# A nanobody against a DUF6894 family protein, mutation by mutation

Let me begin with the target: a DUF6894 family protein from the bacterium Roseovarius, or possibly one domain of it. The structures, contacts and rankings I describe were all computed, not measured, and whether any of these designs really binds is unknown.

Target sequence: MAHFYFDVNDGRKRSVDDYGVTYNIKDEAKQAAMRELSLIIRDDLPDGERANYVVTVRDETSTPIYVVMAAVMGESLLEYT

The site combined one face of a helix, including E36, L39, I40, R42 and D43, with strands carrying F6, V8, K13, S15 and V21 to Y23. Loop residues D17, Y19, G20 and N24 completed it. So there was a greasy patch, with charges of both signs around it.

The binder was a nanobody, numbered sequentially along its chain rather than by an antibody scheme.

Starting sequence: QVQLVESGGGLVQPGGSLRLSCAASGFTFSLYHMGWFRQDPGKEREFVAALSRDGSASAYADSVKGRFTISRDNAKNTLYLQMNNPKPEDTAVYYCARGKSMLNYGDEESYDYWGQGTQVTVSS

Co-folded model of the target and the binder:
Amino acid sequence: MAHFYFDVNDGRKRSVDDYGVTYNIKDEAKQAAMRELSLIIRDDLPDGERANYVVTVRDETSTPIYVVMAAVMGESLLEYT
Amino acid sequence: QVQLVESGGGLVQPGGSLRLSCAASGFTFSLYHMGWFRQDPGKEREFVAALSRDGSASAYADSVKGRFTISRDNAKNTLYLQMNNPKPEDTAVYYCARGKSMLNYGDEESYDYWGQGTQVTVSS
Repeated sequence: MAHFYFDVNDGRKRSVDDYGVTYNIKDEAKQAAMRELSLIIRDDLPDGERANYVVTVRDETSTPIYVVMAAVMGESLLEYT
Repeated sequence: QVQLVESGGGLVQPGGSLRLSCAASGFTFSLYHMGWFRQDPGKEREFVAALSRDGSASAYADSVKGRFTISRDNAKNTLYLQMNNPKPEDTAVYYCARGKSMLNYGDEESYDYWGQGTQVTVSS
């Protein structure tokens, strides 16, 4: 069993993980953070807007041990048609 | 059409047990993280528990940790909440919710579909 805390800043709101997530199989915290962030990005970007995320992983002693950052930006090239 | 239907609520005595079920339809259940929330009349909805899509990762509010167990059966498209040793303060309407990620699992805004709720009453 492994227990980690995942704090998220999506550029709009900062969410602190109060209770933590328990994995019944030992999992690497960085792989978990990357996987879960990819699921949010997939859902948040259907409109092609910009998105900026910072996920901070803390261990059982509340110590930050890993950070994942992602930014997605799109620009239209057809402004005057 | 996405539907989540809770069942199994009712009256339970302190120290007893109750099992809630959430039947899911209209989407591929095994691709989604799921959560349970509860709400007392006149209060905001509060987080109870969340479970990853394959059941390998779980989170619990401190008030229920060690007493409640979240689980799922992806073959039956059903989410469960086993409520052991319930207390009068666990009295609430319990809601099943669908989410896309375990990040922000305690934030109700991270869930896009909700059930209608099932009442649990723990006698005092």

In its modelled complex, the binder's CDR3 did most of the work. L103 filled the greasy patch, S101 hydrogen-bonded to E36, Y105 covered D17, Y19 and V21, and D107 and E109 paired with K13. CDR2 ran alongside the target strand from V21 to N24. Each mutant below was compared with the parent sequence, meaning the best design up to that point.

## Y32->E + A57->S + M102->L + D107->E

This mutant touched all three CDRs of the starting design, and it was predicted to diminish binding severely. In the parent sequence, A57 packed against the target's Y23, M102 sat on V21 and E36, and D107 paired with K13; Y32 had no steady partner. The mutant had no dependable modelled placement, so its contacts can't tell us which mutation was to blame. The parent sequence stayed as it was.

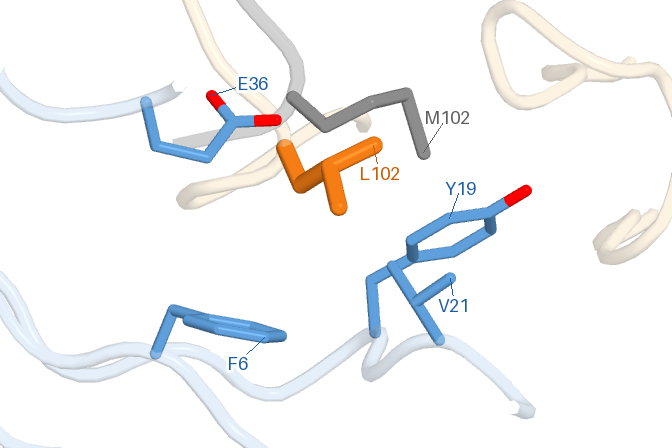
Close-up of M102->L, old side chain gray and new one orange, with target residues F6, Y19, V21 and E36 in blue. In every panel, a dashed line is a polar contact in that particular model; only those that persist from model to model count as bonds in the text.

## S56->E + E109->G

One mutation here was in CDR2 and the other in CDR3. The pair was predicted to be harmless, neither helping nor hurting noticeably. Position 56 met the target's N24 backbone to backbone, and that contact survived the change to glutamate, plausibly because it didn't depend on the side chain. G109 lost the salt bridge to K13, apparently at little cost in this pairing. The parent sequence was kept.

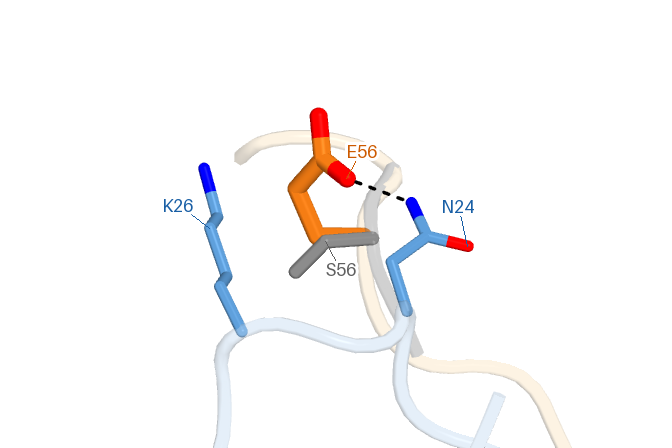
Close-up of S56->E, with target residues N24 and K26.

## R53->L + S58->N

Both mutations fell in CDR2, and in silico the mutant underperformed the parent sequence by a wide margin. Before the change, R53 only grazed the target's L39, while S58 paired with T22 through the backbones. Afterwards the model offered no trustworthy pose. The old contacts were modest, so they don't explain so large a drop, and the parent sequence remained unchanged.

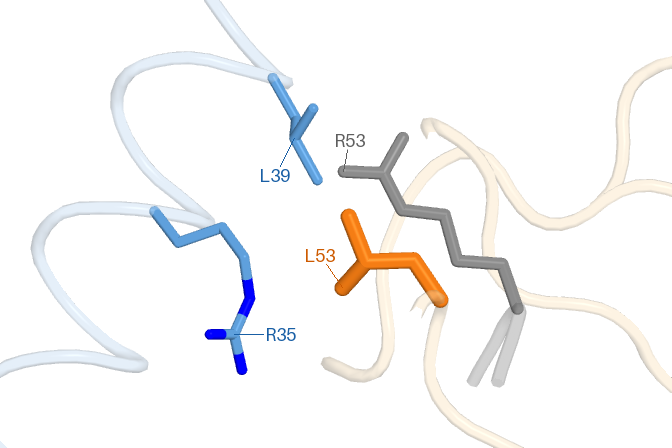
Close-up of R53->L, with target residues R35 and L39.

## S58->T + K100->P

Here one mutation was in CDR2 and one in CDR3, and together they were predicted to boost binding. T58 kept the backbone pairing with T22. K100 had formed a salt bridge with the target's D43 but also sat near R42, a like charge; P100 gave up both and still packed on D43. Relief from that repulsion may have contributed, though the two mutations weren't separated. Both were carried into the new parent sequence.

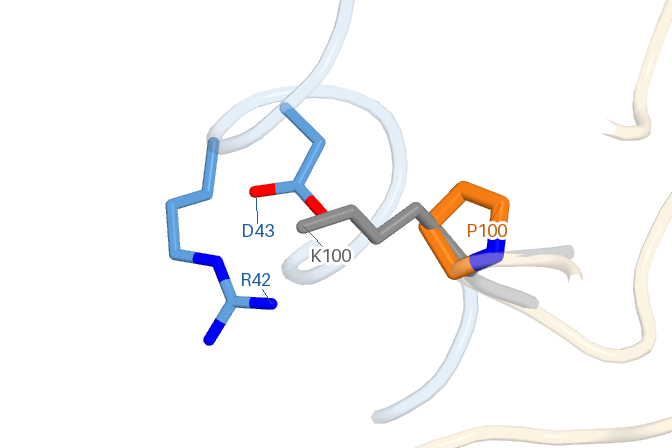
Close-up of K100->P, with target residues R42 and D43.

## N104->A + G106->S

Both of these mutations were in CDR3, and the mutant outperformed its parent in silico. N104 had packed on the target's V8, whereas A104 made only light contact with V8 and S15. S106 brushed Y19, where G106 had no steady contact. Elsewhere, D107 gained a hydrogen bond to S15, and R53 packed on L39 while coming close to the like-charged R42. A small nonpolar residue may simply suit the neighborhood of V8 better than asparagine. Both mutations joined the parent sequence.

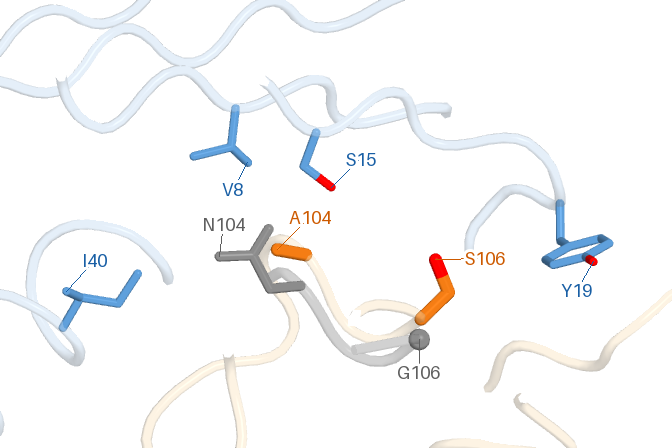
Close-up of N104->A and G106->S, with target residues V8, S15, Y19 and I40.

## Y32->E + R53->Q + S56->N + L103->V

This mutant spread four mutations over the three CDRs, and it was predicted to be harmful. E32 gained a salt bridge with the target's R42 but sat near D43, a like charge. N56 added contacts with N24 and I25, while Q53 barely reached L39. In the greasy patch, V103 lost L37 and V55, and S101 lost its hydrogen bonds to E36. Valine's smaller size probably left the patch less well filled, but four changes came together. None was kept.

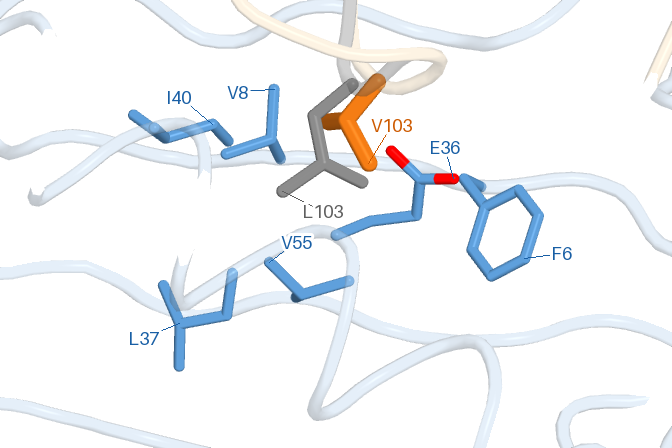
Close-up of L103->V, with target residues F6, V8, E36, L37, I40 and V55.

## R53->I + A59->S

With two CDR2 mutations, this mutant was predicted to diminish binding. I53 lost the arginine's packing on L39 and its uneasy closeness to R42. S59 still packed on the target's V21 and even gained a hydrogen bond to the backbone of G20. Yet D107 lost its bond to S15, and S101 lost one of its two bonds to E36. Those polar losses may have outweighed the gain. The parent sequence stood.

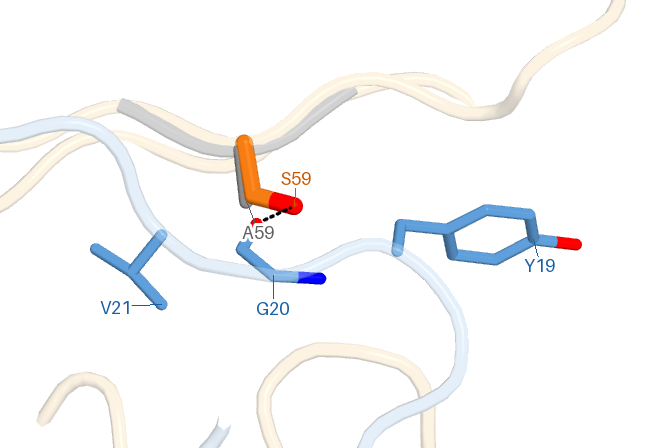
Close-up of A59->S, with target residues Y19, G20 and V21.

## A57->P + A104->N + D107->N + E109->Q

One CDR2 mutation joined three in CDR3, including a return to the original N104. Binding was predicted to be strongly diminished. In the parent sequence, D107 and E109 both formed salt bridges with the target's K13. N107 and Q109 are uncharged, which probably hurt beside a lysine, but no reliable pose emerged to show it, and A57 had also lost its place against Y23. All four were dropped.

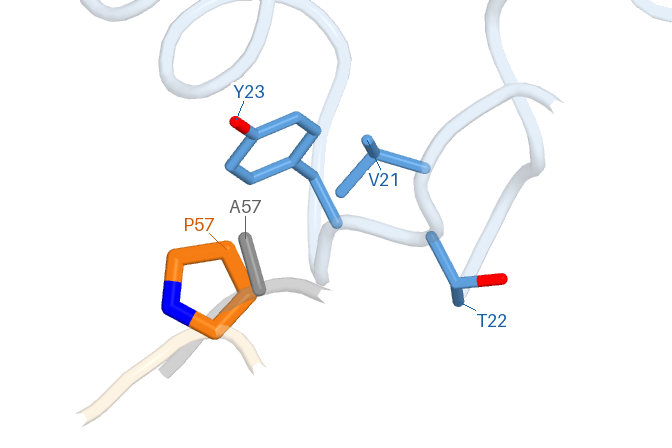
Close-up of A57->P, with target residues V21, T22 and Y23.

## R53->G + S56->Q + A59->Y + E109->D

Three mutations in CDR2 and one in CDR3 made up this mutant, which was predicted to be very harmful. The parent's A59 was a small residue resting on the target's V21, and tyrosine may have been too bulky there. G53 also had no side chain to reach L39, while D109 kept its negative charge. Without a settled pose, the blame can't be assigned, and the parent sequence didn't change.

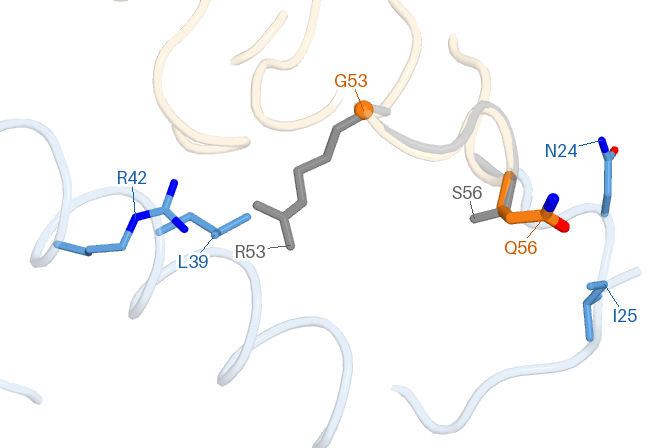
R53->G and S56->Q, with the mutant laid onto the earlier design's pose, near target residues N24, I25, L39 and R42.

## Y32->E + M34->F + G99->L + D112->R

This time two mutations were in CDR1 and two in CDR3, and the mutant was predicted to be helpful. R112 formed a new salt bridge with the target's D43, where D112 had made no steady contact. Opposite charges make that a reasonable explanation. E32 only grazed R42, and neither F34 nor L99 touched the target steadily. R53 lost its packing on L39, and M102 its packing on V21. All four mutations entered the parent sequence, so credit remains shared.

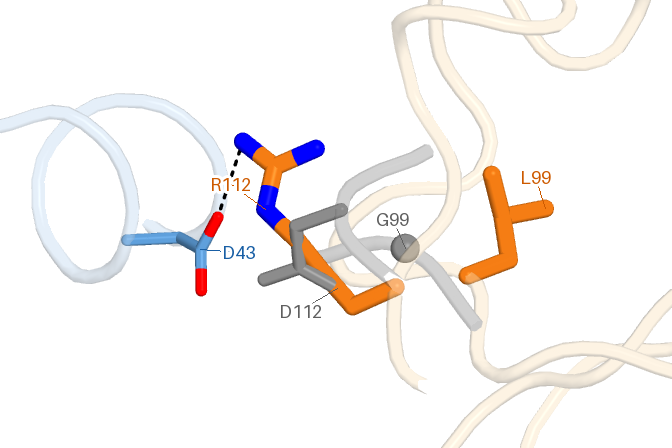
Close-up of G99->L and D112->R, with target residue D43.

## G55->Y + Y105->P

One mutation in CDR2 and one in CDR3 left predicted binding about level with the parent. That's surprising from the contacts: P105 kept only its packing on V21, losing its hydrogen bonds to D17 and the backbone of G20, and R112 lost its salt bridge with D43. In return, R53 packed on L39, and A104 paired with F6 through the backbones and packed on S15. These gains may have offset the losses. The parent sequence was retained.

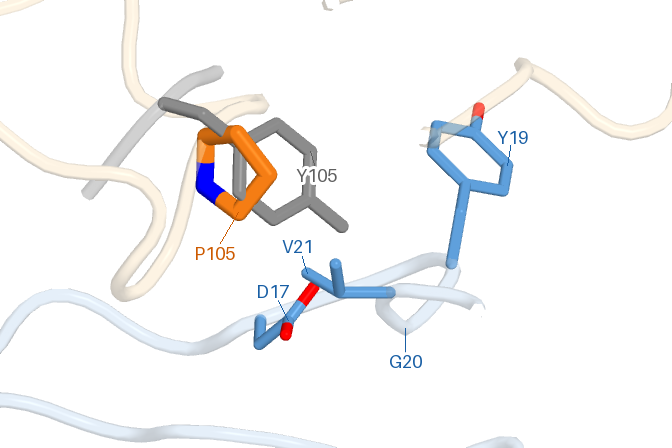
Close-up of Y105->P, with target residues D17, Y19, G20 and V21.

## G55->R + A104->S

Again CDR2 and CDR3 took one mutation each, and the mutant underperformed in silico. R55 touched the target's N24 no more than glycine had, and S104 lost the light contacts with V8 and S15. Nearby, L103 no longer packed on V8, and E109 lost K13. Polar serine may suit the surroundings of V8 less well than alanine. Neither mutation was adopted.

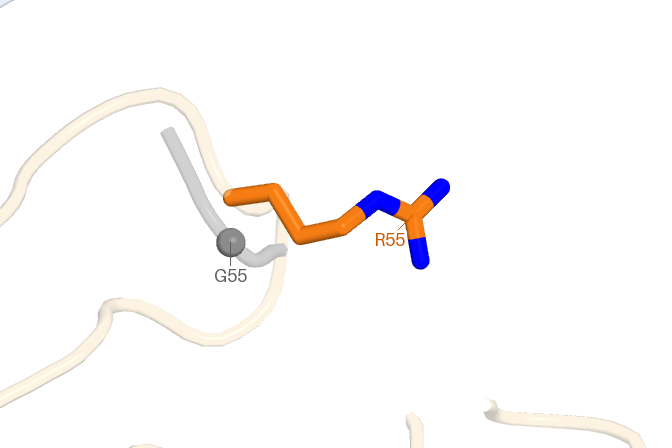
Close-up of G55->R, with no target residue close enough to be drawn.

## R53->I + G55->N + T58->H + S106->R

Three CDR2 mutations and one in CDR3 were predicted to diminish binding greatly, even though several contacts were gained. R106 hydrogen-bonded to S15 and to the backbones of F6 and V16, and H58 kept its pairing with T22 while packing on it. Against that, L103 lost V8 and R112 lost D43. Arginine's much larger size may have disturbed the loop, but the contacts don't fully explain the drop. The parent sequence held.

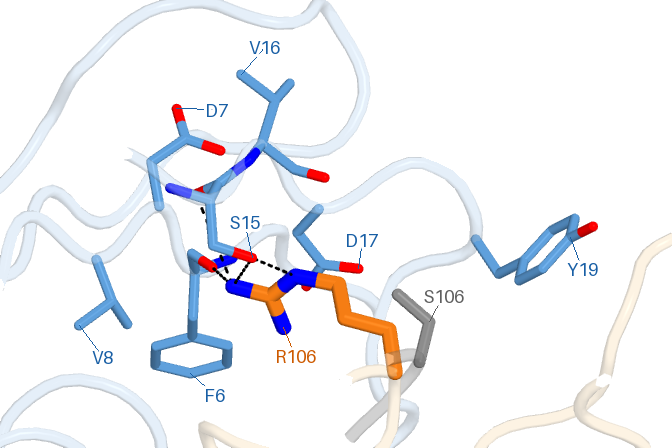
Close-up of S106->R, with target residues F6, D7, V8, S15, V16, D17 and Y19.

## P100->A + S101->T + M102->K + D107->S

All four mutations lay in CDR3, and the mutant was predicted to be severely harmful. The parent residues had packed on D43, hydrogen-bonded to E36 and paired with K13. S107 has no negative charge to offer K13, which may be part of the reason. No confident placement survived, however, so the four effects can't be separated. The parent sequence was left alone.

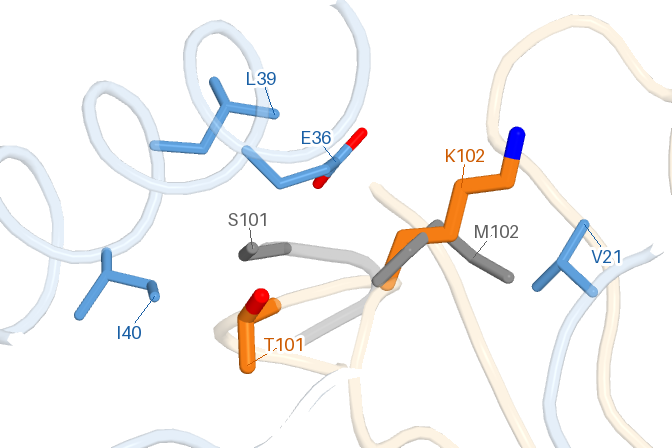
Close-up of S101->T and M102->K, with target residues V21, E36, L39 and I40.

## S101->F + L103->I

These two CDR3 mutations were predicted to diminish binding by a large amount. F101 still packed on the target's L39 and I40 but lost both hydrogen bonds to E36, since phenylalanine has no polar group on its side chain. I103 lost F6, L37 and V55, and R112 and P100 both lost D43. Either mutation could have driven the result. The parent sequence was unchanged.

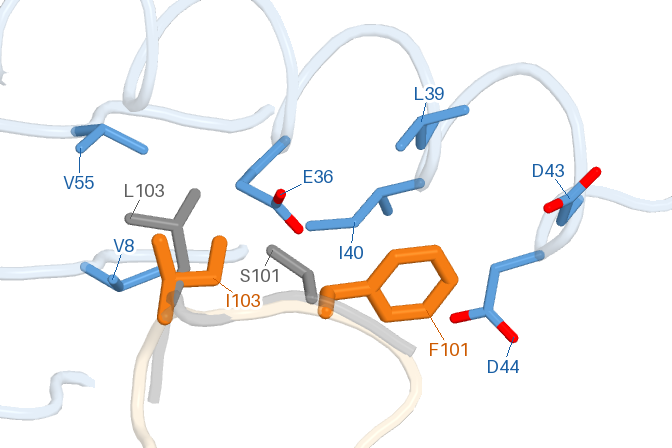
Close-up of S101->F and L103->I, with target residues V8, E36, L39, I40, D43, D44 and V55.

## S101->P + Y105->F

Both mutations were in CDR3, and the pair fell far short of the parent in silico. S101 had bonded to E36 through its side chain, and Y105 to D17 and the backbone of G20. Neither proline nor phenylalanine has a hydroxyl group to replace those bonds, a likely handicap, though the model gave no firm pose to confirm it. Neither mutation was kept.

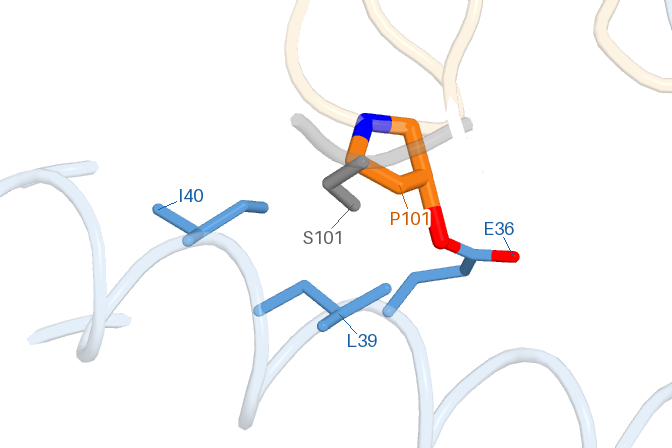
Close-up of S101->P, with target residues E36, L39 and I40.

## The final design

The best design overall was therefore the parent sequence that came out of Y32->E + M34->F + G99->L + D112->R, which also carried S58->T, K100->P, N104->A and G106->S. It was predicted to outperform the starting design by a large margin, with a confident modelled interface.

Final sequence: QVQLVESGGGLVQPGGSLRLSCAASGFTFSLEHFGWFRQDPGKEREFVAALSRDGSATAYADSVKGRFTISRDNAKNTLYLQMNNPKPEDTAVYYCARLPSMLAYSDEESYRYWGQGTQVTVSS

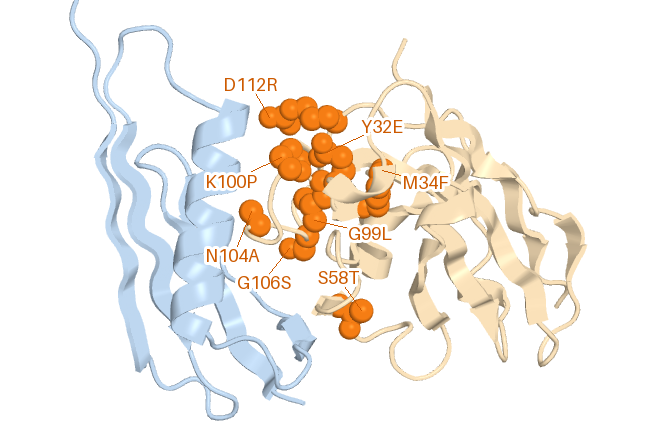
The whole final complex, target pale blue and binder pale orange, with the side chains that differ from the start as orange spheres.

## What this target wants from a binder

The predictions favor a CDR3 built around L103. Its leucine filled the patch formed by F6, V8, L37, I40 and V55, and the mutants with valine or isoleucine there both did worse, though always alongside other mutations. Next to it, the predictions favor a small polar serine at 101, facing E36; threonine, phenylalanine and proline all appeared in heavily weakened mutants. M102 is best left alone too, on similarly shared evidence.

Charge should match the target's. An acid at 107 suits K13, and aspartate was the only residue there that never appeared in a losing change; even glutamate came with a large loss. E109 also paired with K13, but its loss was tolerated once. Near R42 and D43, proline at 100 and arginine at 112 both arrived in improved mutants.

At 104 the predictions favor small, nonpolar alanine over asparagine or serine, and at 106 serine over glycine or bulky arginine. In CDR2, they favor keeping A57 and A59 small and T58 paired with T22. R53 is worth keeping, since every replacement came in a weaker mutant, though never alone. Y105 made many contacts, yet proline there was tolerated once, so its importance remains uncertain.

What to avoid, then, is trimming L103, removing the acid that faces K13, or adding bulk where the binder runs close to the target. Contact counting alone is a poor guide: the S106->R mutant gained several contacts and was still predicted to be much worse.